# Editing a minibinder against ribosome-binding factor A

The target is ribosome-binding factor A from the Patescibacteria group.

Target sequence: MQGRRNEKISSLLMKLAADFVERVSNKKSIITITSIDLSPDMKEAKVLFTVLPDSGEERALEFLKRQRSDFRDYVKKDWNMKFIPFFDFELDKGEKHRQRIDELLSQANRADQAYK

Starting binder sequence: NEYEKMSLDELEEEIKGFKKAIKFAKAKIANMPKTKENEEKLKYYQKQLKKSQKFLALAERAYAQ

The two are predicted to dock like this:
């Protein structure tokens, strides 16, 4: 039951983060929310995201870290629970590594086809 | 659109990044179980995929001109 509650909380926070970022971003790059990492005591939550194109990552990260308090205020409007986590924004390095692995596998498959 | 103001080198790098990300996003969506719990997440990733495809089309149009 506790895992299902945390999944529901993470799903809600992901929706709110996606909506918030859509409203505040400059639209020059595409920021995609990939997961919410809740601390065990639910006092802290990390919003993980990716950025397209890669060249926009540093700017987007710096921008979103400045938005942490505004995001918490945004969550507060729809929040029915007693405690609201403190948020941070972090690049999803695991997602970026998976994208790189997929690219390398795709290149290997094309090379095999071209060879024969 | 802002892609019309970019150099060809900048456009080429953006197009490469979009193509890579679109390929990965399609695979991730295809591999995600179609459960009730994933329904909203799937909708969100499909929306983000459509944005990426739209930006790719804009960048490719600017590159061809």
């Amino acid at each position: 039951m506790q895992g299902r509650r945390n999944e529901k909380i993470s799903s809600l926070l992901m929706k709110l983060a996606a909506d918030f970022v859509e409203r505040v971003s400059n639209k020059k790059s595409i920021i995609t929310i990939t997961s919410i990492d809740l601390s065990p005591d639910m006092k802290e939550a990390k919003v993980l995201f990716t950025v397209l194109p890669d060249s926009g990552e540093e700017r987007a990260l710096e921008f979103l870290k400045r938005q942490r308090s505004d995001f918490r205020d945004y969550v507060k409007k729809d929040w029915n629970m007693k405690f609201i986590p403190f948020f941070d924004f972090e690049l999803d390095k695991g997602e970026k590594h998976r994208q790189r692995i997929d690219e390398l596998l795709s290149q290997a498959n094309r090379a095999d086809q071209a060879y024969k | 659109n802002e892609y019309e103001k970019m150099s060809l080198d900048e456009l080429e790098e953006e197009i490469k990044g979009f193509k890579k990300a679109i390929k990965f996003a399609k695979a991730k969506i295809a591999n995600m179980p179609k459960t009730k719990e994933n329904e909203e997440k799937l909708k969100y990733y499909q929306k983000q995929l459509k944005k990426s495809q739209k930006f790719l089309a804009l960048a490719e149009r600017a590159y061809a001109q």

All structures and binding effects described here are computed, not measured in a laboratory.

## 1. E14Q+F24G

Is the E14Q+F24G variant worth pursuing for binding?

Prediction: Yes, it binds better than the starting design and becomes the parent.

In the binder's first helix, Gln14 rests against target Pro53 as glutamate did, but without the charge. Gly24 gives up the phenylalanine's contacts with target Glu95, Gln99 and Asp102. A bulky ring may suit that polar patch poorly, but either edit could explain the gain.

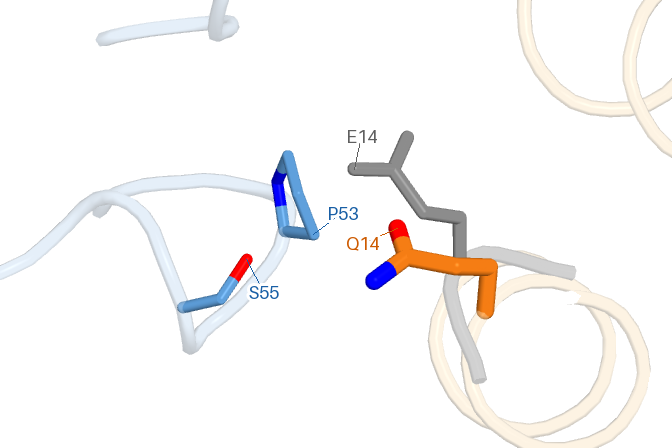
E14Q near target Pro53 and Ser55, with the old side chain gray, the new one orange and target residues blue. Dashes in these pictures mark polar contacts in a single prediction; a bond that most other predictions lack is treated as absent in the text.

## 2. Q14I

Is the Q14I variant predicted to strengthen or weaken binding?

Prediction: It strengthens binding, and Ile14 is carried into the new parent.

Isoleucine keeps the contact with target Pro53, and binder Phe18 now reaches that proline too. A hydrocarbon side chain probably matches the nonpolar proline ring better than an amide does.

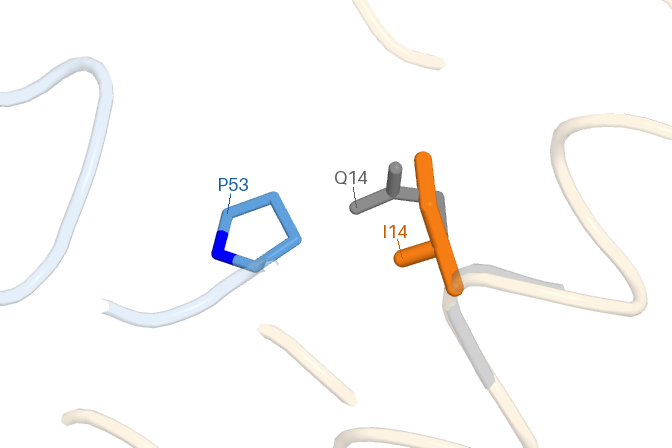
Q14I beside target Pro53, with the old binder laid onto the new pose.

## 3. E2R+K41W

Suppose someone swapped in E2R+K41W. Would that be an upgrade for binding?

Prediction: No, a downgrade.

In the binder's opening loop, Arg2 trades glutamate's salt bridge with target Lys28 for a hydrogen bond to its backbone. In the second helix, Trp41 keeps lysine's contact with target Met14 and adds Thr34. However, binder Phe18 loses target Pro53, and binder Tyr45 loses Met14. Either the charge reversal or the bulky ring may be responsible.

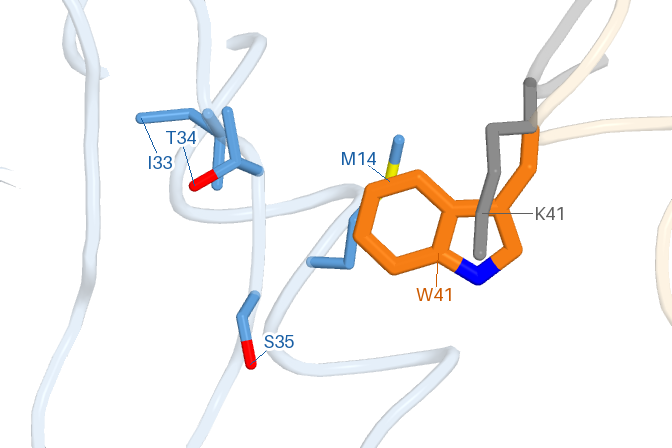
K41W with target Met14, Ile33, Thr34 and Ser35.

## 4. K23E

What happens to binding in the K23E variant?

Prediction: It likely goes down.

Lys23, in the binder's first helix, only grazes target Glu103. Glu23 lies against that residue and forms a salt bridge with target Arg110. Bringing two acids together may cost more than the new bridge returns.

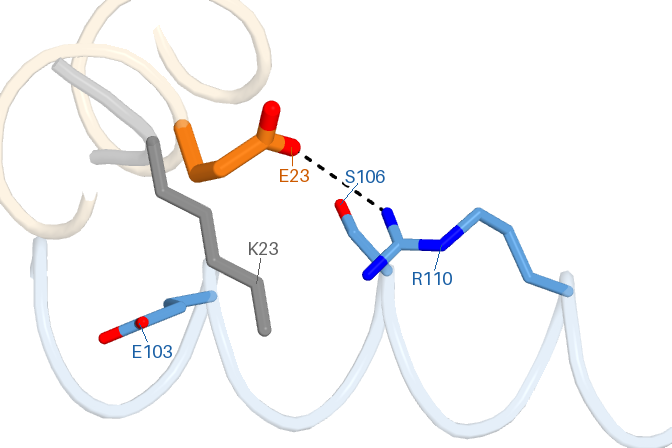
K23E with target Glu103, Ser106 and Arg110.

## 5. F18Y+Q48N

Is the F18Y+Q48N variant worth pursuing for binding?

Prediction: No, it binds far worse.

Binder Tyr18 keeps phenylalanine's contact with target Leu52 but loses Pro53. In the second helix, Gln48 lies against target Thr32 and hydrogen-bonds to it and to the Ile31 backbone. The shorter Asn48 retains only the bond to Thr32, suggesting that reach matters along this strand, though the edits are not separated.

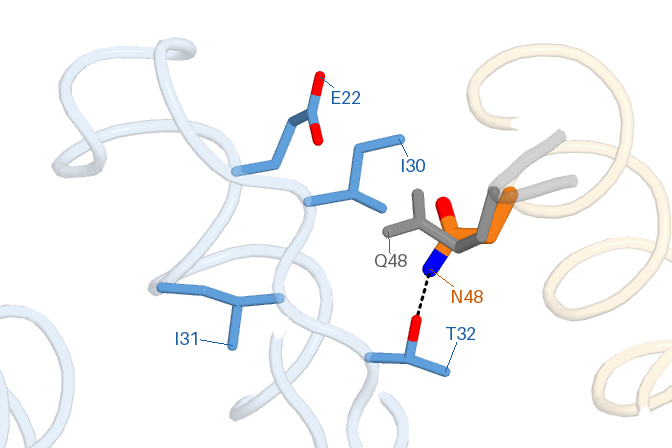
Q48N with target Glu22, Ile30, Ile31 and Thr32.

## 6. F18Y+A59V

Is the F18Y+A59V variant predicted to strengthen or weaken binding?

Prediction: It weakens binding.

This time binder Tyr18 keeps target Leu52 and Pro53 and adds Ile30, while binder Lys20 gains target Glu103. Position 59, in the second helix, stays off the target. The contacts do not explain the decline. The tyrosine's hydroxyl may sit poorly among nonpolar residues, or valine may strain the helix.

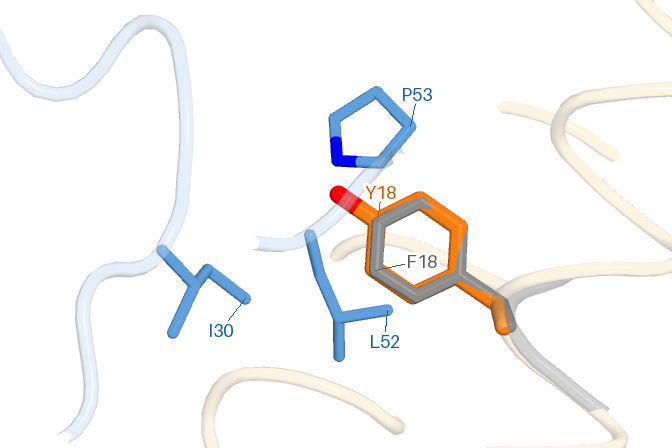
F18Y with target Ile30, Leu52 and Pro53, with the old binder laid onto the new pose.

## 7. A21D+F55K

Suppose someone swapped in A21D+F55K. Would that be an upgrade for binding?

Prediction: No, a large downgrade.

In the parent, Ala21 in the first helix meets target Leu52, and Phe55 in the second meets target Ile30. Both edits put charges where nonpolar surfaces touch, which is probably costly. The variant cannot be placed reliably on the target, so its contacts are unknown.

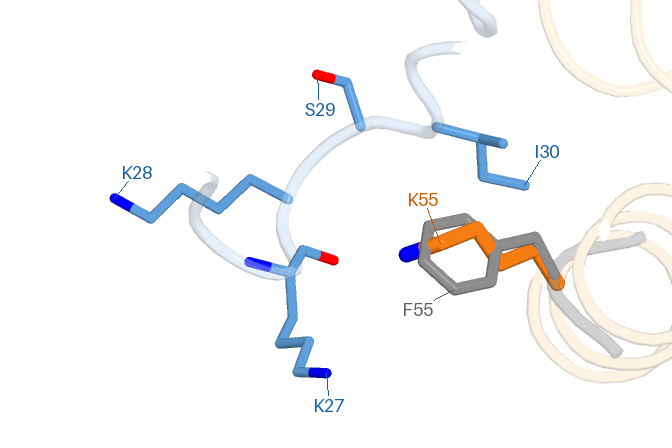
F55K near target Lys27, Lys28, Ser29 and Ile30, with the variant laid onto the parent's pose.

## 8. Y3W

What happens to binding in the Y3W variant?

Prediction: It likely drops.

Tyr3, in the binder's opening loop, has no lasting contact with the target, and the larger Trp3 merely brushes target Pro53. The extra aromatic surface finds little to cover, but the contacts do not show why it does harm.

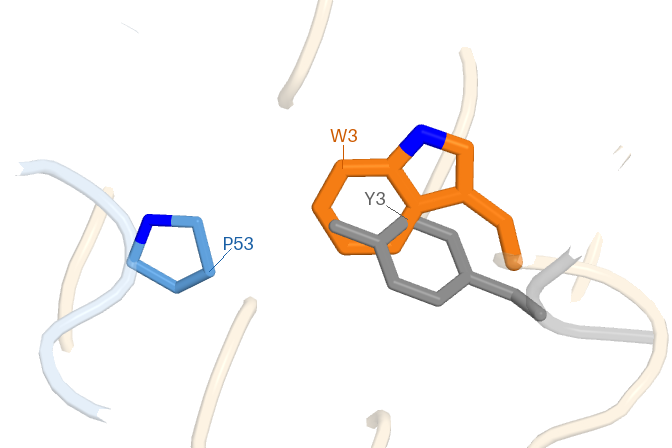
Y3W near target Pro53.

## 9. I14V+K51S

Is the I14V+K51S variant worth pursuing for binding?

Prediction: No, it binds much worse.

Valine shortens the binder side chain facing target Pro53. In the second helix, the parent's Lys51 lies along target Ile30 and forms a salt bridge with Glu22, and serine lacks the length and charge for these roles. Either loss could matter, and the model finds no trustworthy arrangement for the complex.

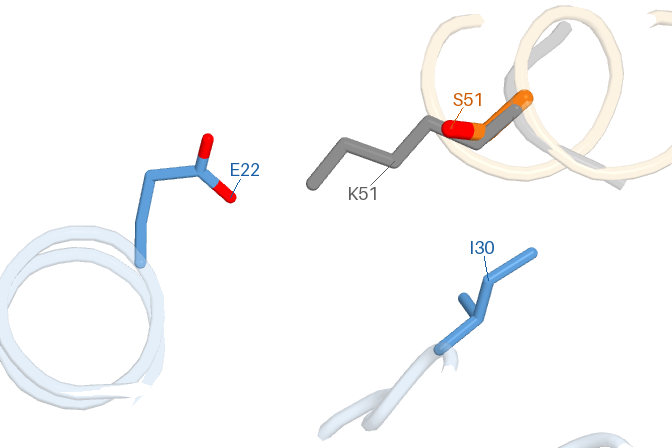
K51S near target Glu22 and Ile30, with the variant laid onto the parent's pose.

## 10. K28R+F55K

Is the K28R+F55K variant predicted to strengthen or weaken binding?

Prediction: It weakens binding sharply.

In the binder's first helix, Arg28 keeps lysine's salt bridge with target Glu95 and adds one with Asp102, but comes close to the like-charged Arg98. Binder Lys55 still touches target Ile30 and hydrogen-bonds to the Lys27 backbone. Both variants containing F55K fare very poorly, which casts suspicion on losing the ring, although repulsion from Arg98 could also contribute.

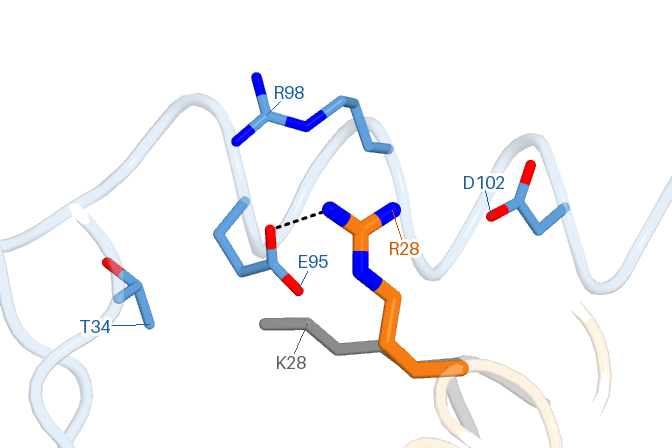
K28R with target Thr34, Glu95, Arg98 and Asp102.

## 11. S52G

Suppose someone swapped in S52G. Would that be an upgrade for binding?

Prediction: No, a steep downgrade.

Binder Ser52 lightly touches target Ile30 and Leu52, while Gly52 brushes only Ile30. So small a contact change hardly explains the drop. Glycine's flexibility may unsettle the second helix, which carries Gln48, Lys51 and Phe55 close by.

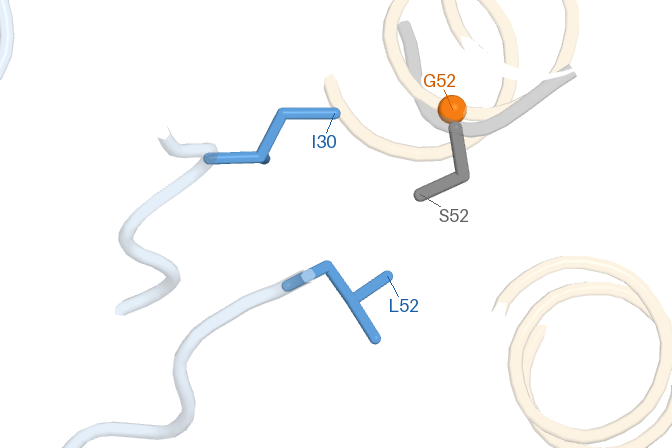
S52G with target Ile30 and Leu52.

## 12. A21S+A27G

What happens to binding in the A21S+A27G variant?

Prediction: It likely falls.

Binder Ser21 still meets target Leu52, but brings a hydroxyl to a nonpolar contact. Gly27 lacks the methyl group that alanine rests against target Glu103. Both replacements also favor a helix less than alanine does, so poorer contacts or a looser first helix could be the cause.

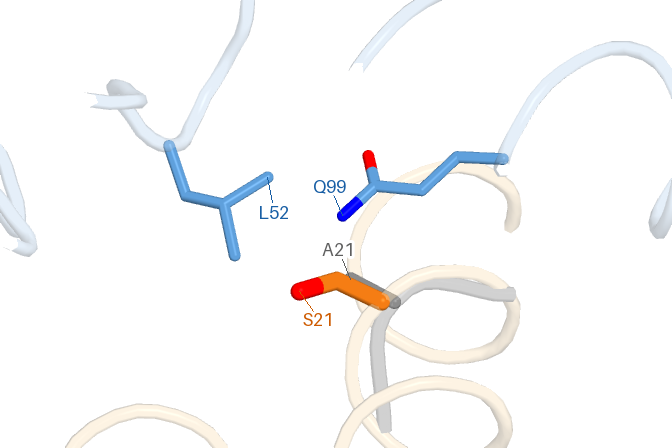
A21S with target Leu52 and Gln99, with the old binder laid onto the new pose.

## 13. K28Q

Is the K28Q variant worth pursuing for binding?

Prediction: No, it binds worse.

Binder Lys28 forms a salt bridge with target Glu95, whereas neutral Gln28 holds no consistent contact with the target. As this edit comes alone, it suggests that the charge pair is useful.

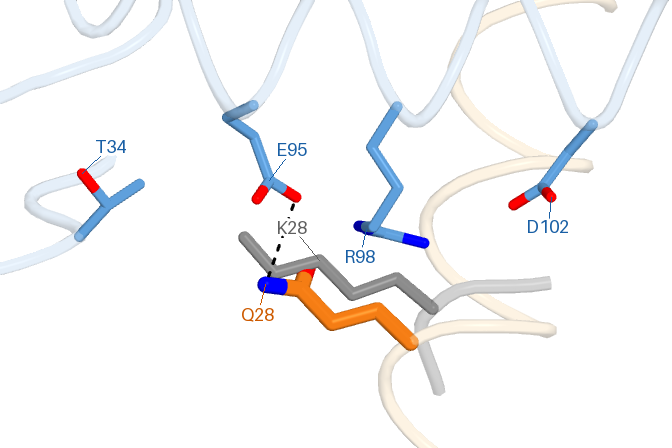
K28Q with target Thr34, Glu95, Arg98 and Asp102.

## 14. Y44E+Y63E

Is the Y44E+Y63E variant predicted to strengthen or weaken binding?

Prediction: It weakens binding greatly.

In the parent's second helix, Tyr44 covers target Ala18, Thr32 and Ile33 and hydrogen-bonds to the Ile33 backbone, while Tyr63 stays clear of the target. Replacing the Tyr44 ring with a small charged group is the likelier cause. That remains an inference, since the edits come together and the variant's placement is too uncertain to read.

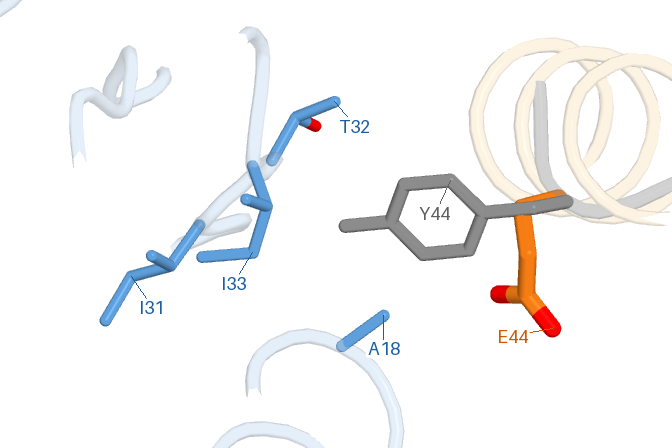
Y44E near target Ala18, Ile31, Thr32 and Ile33, with the variant laid onto the parent's pose.

## 15. Y45E+F55Y

Suppose someone swapped in Y45E+F55Y. Would that be an upgrade for binding?

Prediction: No, a step down.

Binder Glu45 gives up tyrosine's contacts with target Met14 and Thr32. Tyr55 stays on target Ile30 and adds a hydrogen bond to the Lys27 backbone. Elsewhere, binder Lys47 gains a salt bridge with target Glu22, but binder Phe18 and Lys41 lose target Pro53 and Met14, respectively. The lost nonpolar contact may outweigh the polar gains.

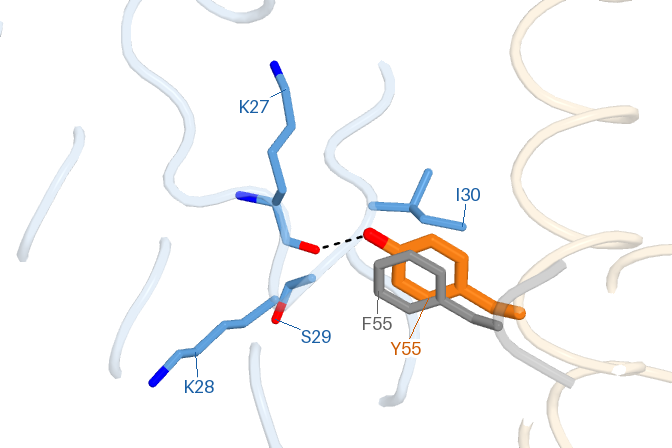
F55Y with target Lys27, Lys28, Ser29 and Ile30.

## 16. K20A

What happens to binding in the K20A variant?

Prediction: It likely stays put, and the parent is kept.

Binder Lys20 forms a salt bridge with target Glu103 in the starting design, but has no persistent contact in the parent. Neither does Ala20, so trimming this first-helix side chain probably removes little that the interface uses.

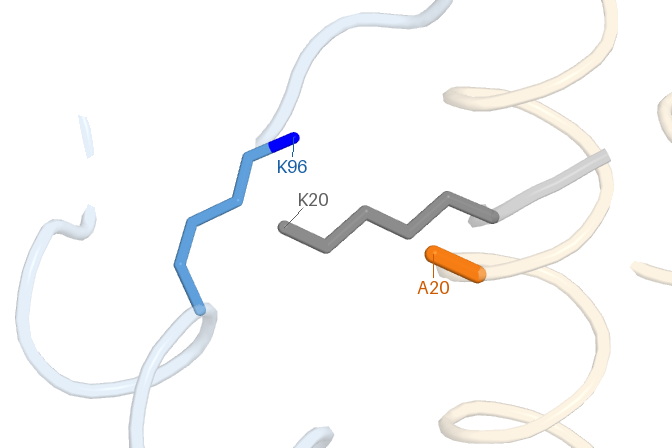
K20A near target Lys96.

## 17. A21V

Is the A21V variant worth pursuing for binding?

Prediction: No, it binds far worse.

Binder Ala21 sits against target Leu52. Valine is also nonpolar, yet the variant yields no dependable model of the complex. Its branched side chain may crowd the site or disturb the helix. With the aspartate and serine variants also behind the parent, this position appears to favor a small, nonpolar helix former.

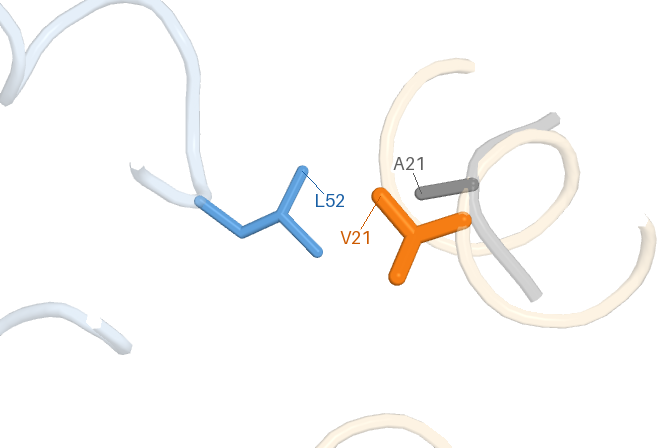
A21V near target Leu52, with the variant laid onto the parent's pose.

## The best design and what the target wants

The best design is the second variant, which carries Ile14 and Gly24. It is predicted to bind far better than the starting design, and its interface is modelled with confidence.

Final binder sequence: NEYEKMSLDELEEIIKGFKKAIKGAKAKIANMPKTKENEEKLKYYQKQLKKSQKFLALAERAYAQ

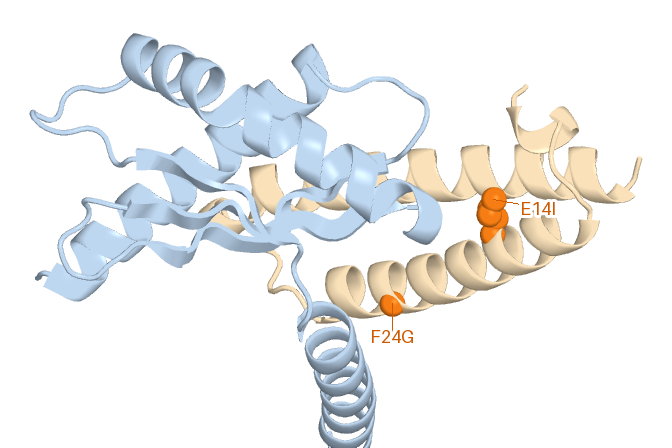
The final complex, with the target pale blue, the binder pale orange and side chains that differ from the start as orange spheres.

The predictions favor nonpolar side chains around target Ile30, Leu52 and Pro53: binder Ile14, Phe18, a small Ala21 and an aromatic Phe55. Along the target's Ile31 to Ile33 strand and the neighboring helix, they favor the rings of binder Tyr44 and Tyr45 and the long amide of Gln48. Modelled salt bridges join binder Lys28 to target Glu95, binder Lys51 to target Glu22, binder Glu2 to target Lys28 and binder Glu40 to target Lys15. The evidence is most direct for binder positions 14, 21, 28 and 52, each changed alone.

The predictions disfavor charges on the nonpolar contacts, branching at binder position 21, an acid at 23 and glycine at 52, although glycine is accommodated at 24. They also caution against judging an edit by the bonds it adds, since several variants gain a salt bridge or hydrogen bond and still fall behind the parent.